The starting design was a 114-residue nanobody that sat against a bacterial VOC domain-containing protein, covering a short helix, the loop after it and several nearby strands. Nothing was measured: all structures and binding effects were computed.

Target sequence: MEKKVVNWMEVNSPNAAEAFAFYSAVFGWTKSEVDMGEMGMYTMLHEAGKEEPFAGIMEMKGPDWEGIPPHWMTYFHTDDINSSCDKIKAAGGNIHHGPFEIPGTGMIAVCSDAHGAHFSLHQPTPQ

Starting nanobody: QVQLVESGGGLVQAEGSLRLSCLVSGDVSFYLSMGWYRQAPGKQREFVARINIYSVLTYADSVRGRFTISKDNSKKTLYLQMGSLQPEDTAVYYCRLGSYRDYWGQGTQVTVSS

Predicted complex (target, then binder):
């Protein structure tokens, strides 16, 4: 079983179609769409010719994103999200949201380091 | 199945203070922000304050400097510390959780007497 350092990456952008057009033009990435039910459609990014997606696009719509510039979010792997959150706090970082569960995906936490660099933790659902 | 329950409202004299609480329960698997709105009699519901998933704070101009929003993740509770209260702050205050849809509490009454 391959253990990853980075489980997922996600660009948060005010316009998902324009974001895709940019990265497609620069890197030749392709996309697929996933129906997330009540959460709407989610764009997955692929290396050209690869079936496995490596990243996603989150569209930043509405006032809930106020004060957050467009950015990439990296999801780092953890085997124990609660222990990782404790270590982050002890090291001078912050836990802004979570841990919380996304069924089928696992546990997520939105974090920052001591200088305010944002990242997320992902503890996959045990198989 | 998300439920929001506000508390801490009441009657207070002008220049007084109140602290509102909003207890969040149920399956809160994804959201972008939590916040407070208020509605005075005969007026539309208006934005008061918001804290998003990156802890960025936003305030309506009418409350900036007087109100402070905060949250306690371990208690699943959102707070609104209201200071220097004026009669114009009289309203029903609602807790909001913003996601792919909005979740609202039932509200708590704040009445500021002159």
């Amino acid at each position: 079983m391959e253990k990853k350092v980075v489980n997922w990456m996600e660009v948060n952008s005010p316009n998902a179609a324009e974001a895709f057009a940019f990265y497609s033009a620069v890197f030749g990435w392709t996309k697929s769409e996933v129906d997330m039910g009540e959460m709407g459609m989610y764009t997955m990014l692929h290396e050209a010719g690869k079936e496995e997606p490596f990243a996603g696009i989150m569209e930043m719509k509405g006032p809930d994103w106020e004060g957050i510039p467009p950015h990439w979010m990296t999801y780092f792997h953890t085997d124990d999200i609660n222990s990782s959150c404790d270590k982050i706090k002890a090291a001078g970082g912050n836990i802004h949201h979570g841990p919380f569960e996304i069924p089928g995906t696992g546990m997520i936490a939105v974090c920052s380091d001591a200088h305010g660099a944002h990242f997320s933790l992902h503890q996959p659902t045990p198989q | 199945q998300v439920q929001l329950v506000e508390s801490g409202g009441g009657l207070v004299q002008a220049e007084g203070s109140l602290r509102l609480s909003c207890l969040v329960s149920g399956d809160v698997s994804f959201y972008l922000s939590m916040g407070w709105y208020r509605q005075a009699p005969g007026k539309q519901r208006e934005f008061v304050a918001r804290i998003n998933i990156y802890s960025v704070l936003t305030y309506a101009d009418s409350v900036r400097g007087r109100f402070t929003i905060s949250k306690d993740n371990s208690k699943k509770t959102l707070y609104l510390q209201m200071g220097s209260l004026q009669p114009e702050d009289t309203a029903v205050y609602y807790c909001r959780l913003g996601s792919y849809r909005d979740y609202w509490g039932q509200g708590t009454q704040v009445t500021v007497s002159s």

Numbering runs sequentially along each chain, not by an antibody scheme. The binder's Leu32, Ser33, Arg50 and Arg96 gathered around the target's helix, Pro63 to Trp65. CDR2 followed the adjoining loop and reached the strands, while CDR3's Tyr100 lay against target Glu38 and Met39. Each variant was compared with the parent, the best design at that point.

The R50Y variant, in CDR2, was predicted to bind far less tightly than the parent. Arg50 had formed a salt bridge with target Glu66 and a hydrogen bond to the Pro63 backbone. With tyrosine, no reliable placement emerged, perhaps because a neutral ring could not replace a flexible cation beside this acidic stretch.

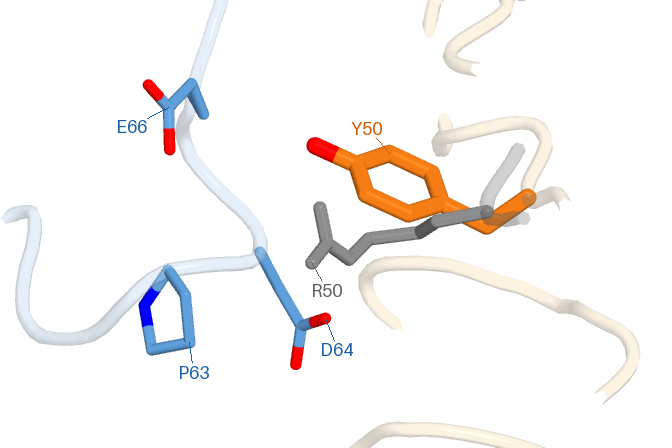
R50Y beside target Pro63, Asp64 and Glu66, with the old side chain gray, the new one orange and target residues blue. Only one of the repeated predictions is pictured each time, with dashes for its possible hydrogen bonds; the text follows the consensus of the predictions, so the two can differ.

S33H, I53Y and G98H, one in each CDR, were tried together; modelled binding dropped sharply. Ser33 had hydrogen-bonded to target Asp64, Gly98 had grazed it, and Ile53 had rested on target His97. The variant could not be positioned with confidence. All three residues grew, suggesting crowding, but none could be blamed individually.

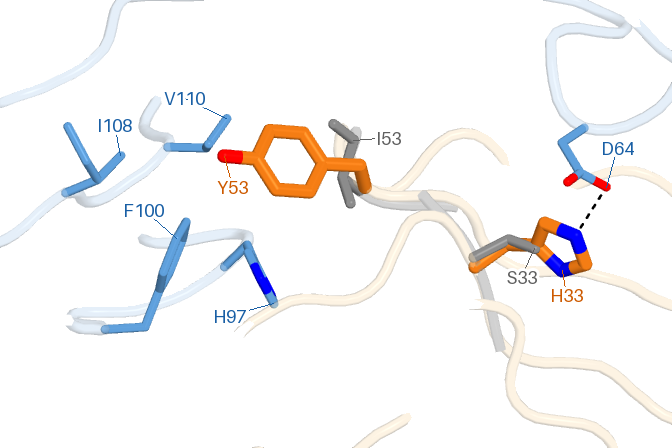
I53Y and S33H with target Asp64, His97, Phe100, Ile108 and Val110.

For the S33G variant, in CDR1, predicted binding strength grew, and it became the parent. Glycine gave up the hydrogen bond to target Asp64 and only brushed that residue, while binder Arg50 now packed against it. Removing the side chain may have let the aspartate settle closer to the arginine.

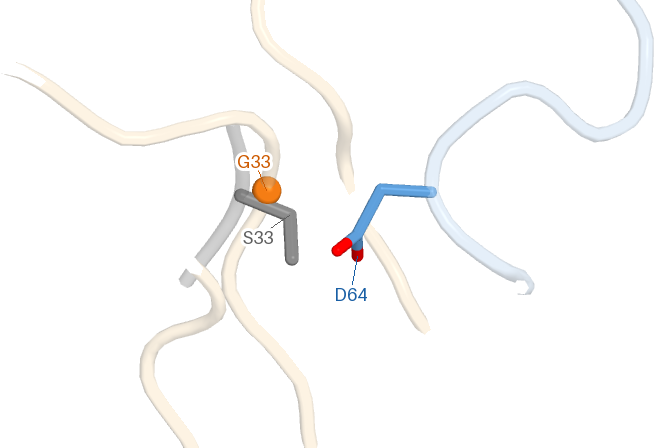
S33G beside target Asp64.

Taken alone, S29G in CDR1 was expected to leave binding about as tight as the parent's, and was not kept. Ser29 had only skimmed target Phe100 and Glu101, so there was probably little to lose. Glycine's new backbone hydrogen bond to target His97 brought no evident benefit.

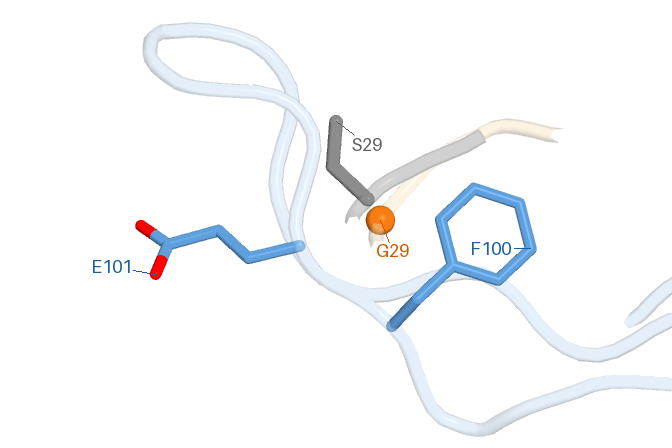
S29G beside target Phe100 and Glu101.

The Y54W variant, in CDR2, was predicted to bind more tightly and became the parent. Tryptophan kept tyrosine's packing against target Ile68, His71 and His118 and added Pro69, but lost Met73, Val110 and the hydrogen bond to His71. The broader ring may have fitted this surface better, though the contacts alone did not explain the gain.

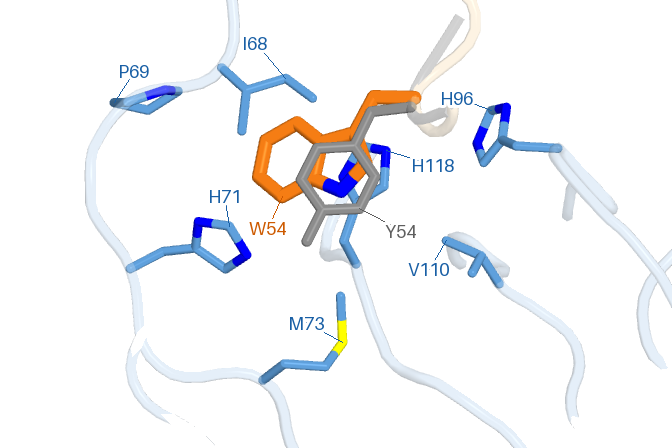
Y54W among target Ile68, Pro69, His71, Met73, Val110 and His118.

R96L was tried in CDR3; computed binding fell steeply. Arg96 had made a salt bridge with target Asp64, whereas leucine found no lasting partner. Binder Arg50 also lost its hydrogen bond to the target's Pro63 backbone. New contacts from binder Asn52 and Asn73 apparently could not make up for the missing charge pair.

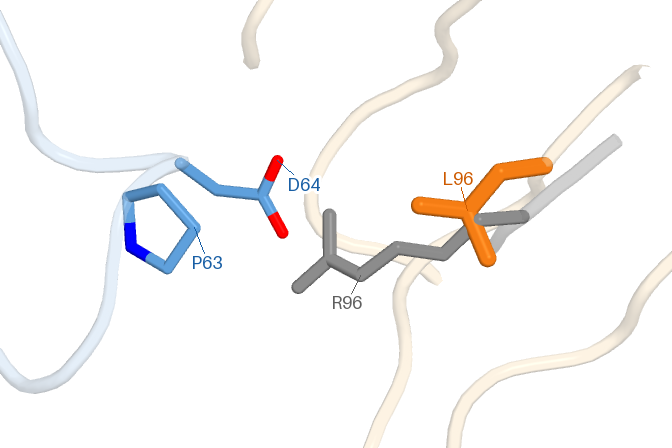
R96L beside target Pro63 and Asp64.

For the variant with V28T and L32F in CDR1 and N52H in CDR2, predicted binding strength shrank greatly. Thr28 remained peripheral, and Phe32 added target Met58 to its helix contacts. His52 lay against target Trp65 and Ile68 but lacked the hydrogen bonds the parent's Asn52 made to the Asp64 and Glu66 backbone. That loss was a plausible cause, though not an isolated one.

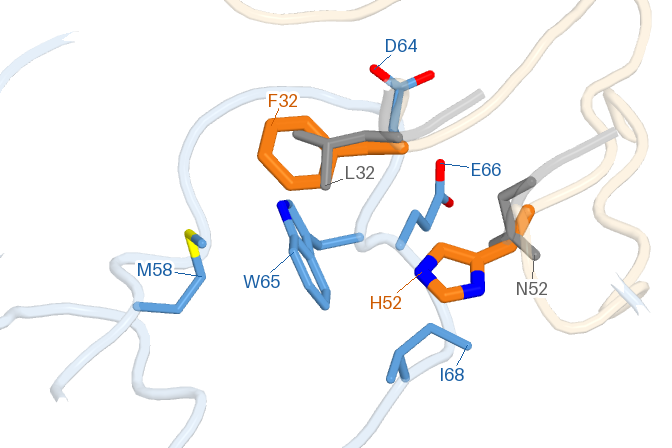
N52H and L32F with target Met58, Asp64, Trp65, Glu66 and Ile68.

On its own, W54N in CDR2 was expected to make binding far weaker than the parent's. Asparagine still reached target Ile68 and His118 but not Pro69 or His71, and binder Val56 came away from target Gly67. A small polar amide probably covered too little of the surface that the indole had buried.

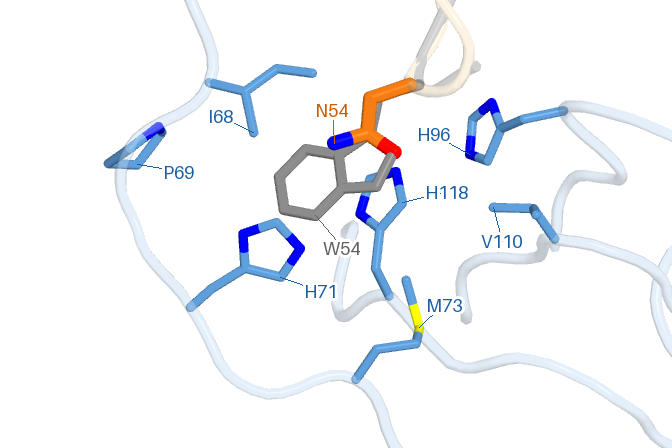
W54N among target Ile68, Pro69, His71 and His118.

The S55T variant, in CDR2, was predicted to bind about as well as the parent and was not carried forward. Threonine preserved the hydrogen bond to target His96, though not serine's packing against it, suggesting that either hydroxyl served.

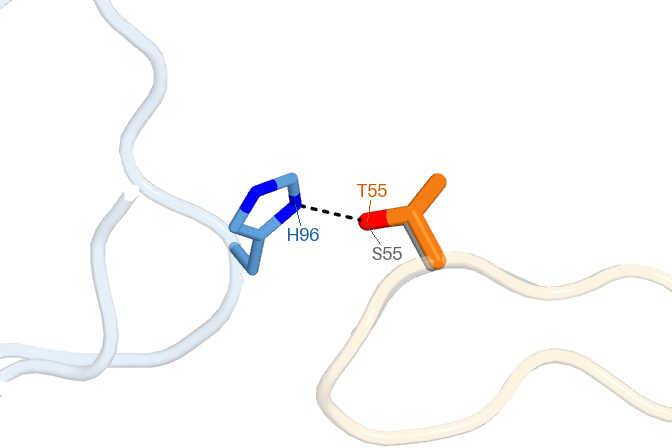
S55T beside target His96.

L32V, I53N and R96K, spanning the CDRs, were tried together; modelled binding dropped. Val32 still met target Asp64 and Trp65, Asn53 still met His97, and Lys96 kept the Asp64 salt bridge. Binder Phe30 gained contact with target Met58, but binder Asp102 now lay near target Asp64. Repulsion between these acids, or the polarity of Asn53, may have contributed.

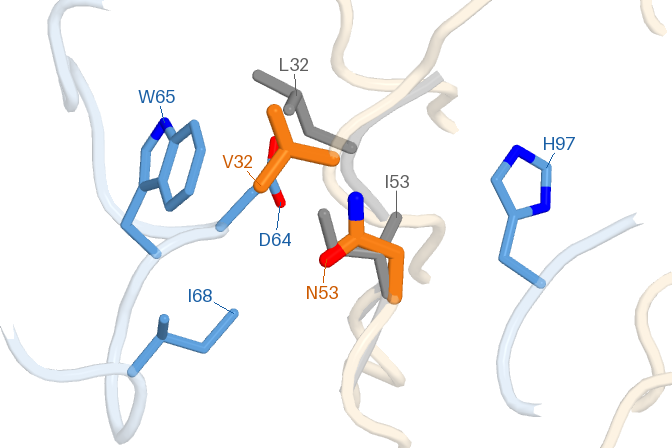
I53N and L32V with target Asp64, Trp65, Ile68 and His97.

For the variant with N52L and I53L in CDR2 and R96N in CDR3, computed binding strength fell greatly. No dependable binding geometry was found, so the new contacts were unknown. Leucine could not supply Asn52's side-chain hydrogen bonds, nor asparagine Arg96's charge, and either loss could have mattered.

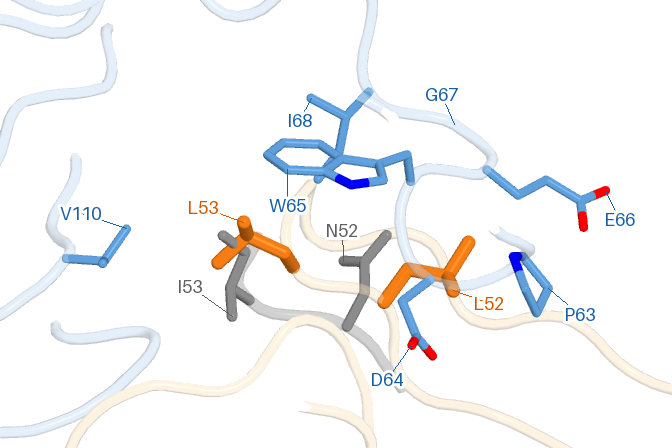
N52L and I53L laid onto the parent's pose, with target Pro63 through Ile68 and Val110.

Taken together, Y31F, N52K and R101I, one per CDR, were expected to weaken binding greatly. Phe31 stayed against target His97 but lost the hydrogen bond. Lys52 bonded to the target backbone at Glu66 but no longer at Asp64, and Ile101 merely grazed target Glu38. Binder Arg50 also lost helix contacts, and Ile53 shifted from target His97 to Ile68, suggesting a wider disturbance of CDR2.

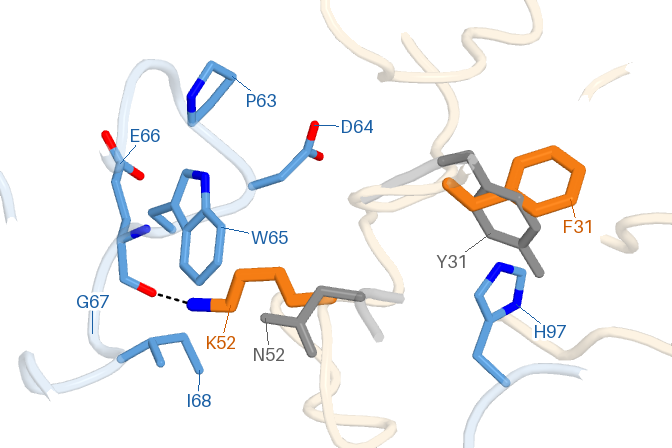
N52K and Y31F with target Pro63 through Ile68 and His97.

The variant with T58I in CDR2 and Y100D and R101F in CDR3 was predicted to bind less tightly than the parent. Ile58 gained packing against target Glu66, and Phe101 against Glu38. However, Tyr100's hydrogen bond to target Glu38 and its packing there and at Met39 gave way to an aspartate near target Asp64, a likely source of repulsion. Binder Tyr31 also lost its hydrogen bond to target His97.

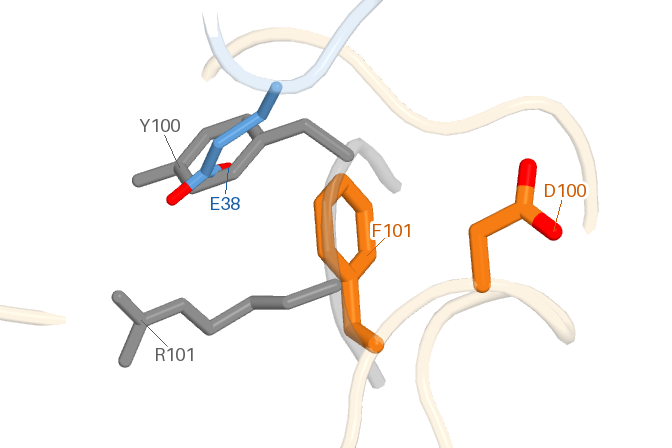
Y100D and R101F beside target Glu38, with the parent laid onto the variant's pose.

S29R, Y31V and L32P were tried together in CDR1; modelled binding rose, and this variant became the parent. Arg29 reached target Pro103, the backbones of Arg29 and Val31 hydrogen-bonded to target His97, and Pro32 retained the helix contacts. Binder Phe30 gained packing against target Met58 and Trp65, and binder Arg50 added a salt bridge to Asp64. The loop may have adopted a better-fitting shape, but no single substitution could be credited.

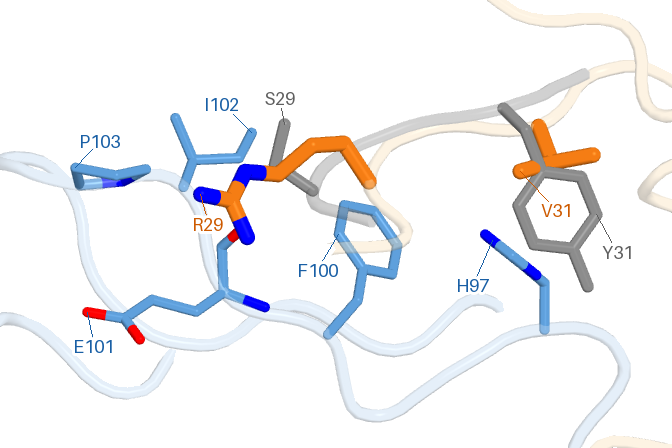
S29R and Y31V with target His97 and Phe100 through Pro103.

For the W54T variant, in CDR2, predicted binding strength shrank sharply. Like asparagine, threonine kept target Ile68 and His118 but lost Pro69 and His71. The salt bridge from binder Arg50 to target Asp64 also disappeared. This again suggested that the site needed a large ring.

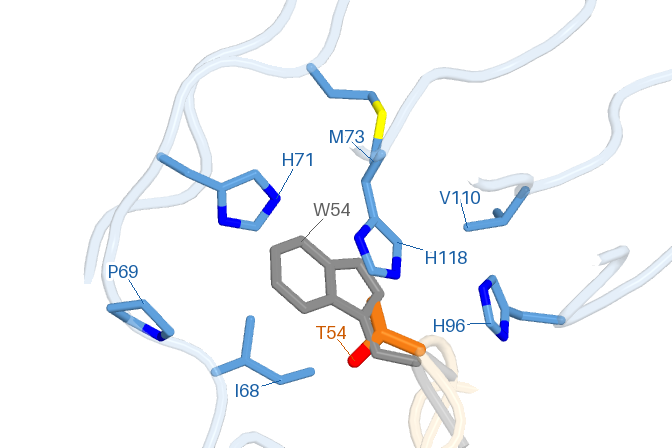
W54T among target Ile68, Pro69, His71 and His118.

The best design overall carried S29R, Y31V, L32P, S33G and Y54W. It was predicted to bind far better than the start, with a confidently modelled interface.

Final nanobody: QVQLVESGGGLVQAEGSLRLSCLVSGDVRFVPGMGWYRQAPGKQREFVARINIWSVLTYADSVRGRFTISKDNSKKTLYLQMGSLQPEDTAVYYCRLGSYRDYWGQGTQVTVSS

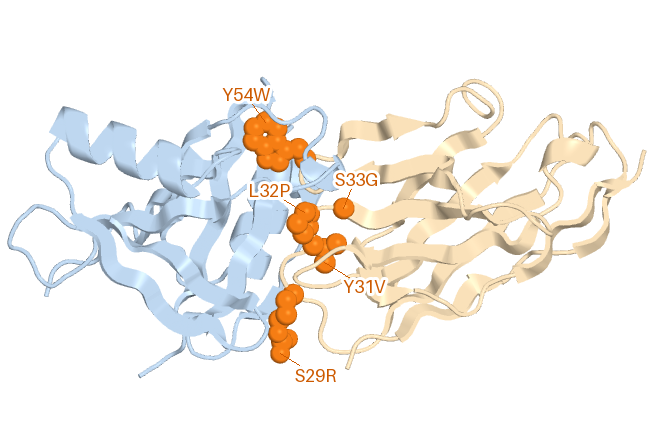
The final complex, with the target pale blue, the binder pale orange and side chains that differ from the start as orange spheres.

The predictions favored a binder that met the target's acidic Asp64 and Glu66 with arginines at positions 50 and 96, and bonded to their backbone through an asparagine at 52, although that position was only changed alongside others. They favored a large aromatic at binder position 54, with tryptophan the best of those tried, over target Ile68, Pro69, His71 and His118. In CDR1 they preferred glycine at 33 and the combination of Arg29, Val31 and Pro32, with the loop's backbone bonded to target His97. Serine or threonine served at binder position 55. They disfavored removing either arginine at 50 or 96, shrinking residue 54 and, less certainly, placing bulk at 33 or an acidic side chain near target Asp64.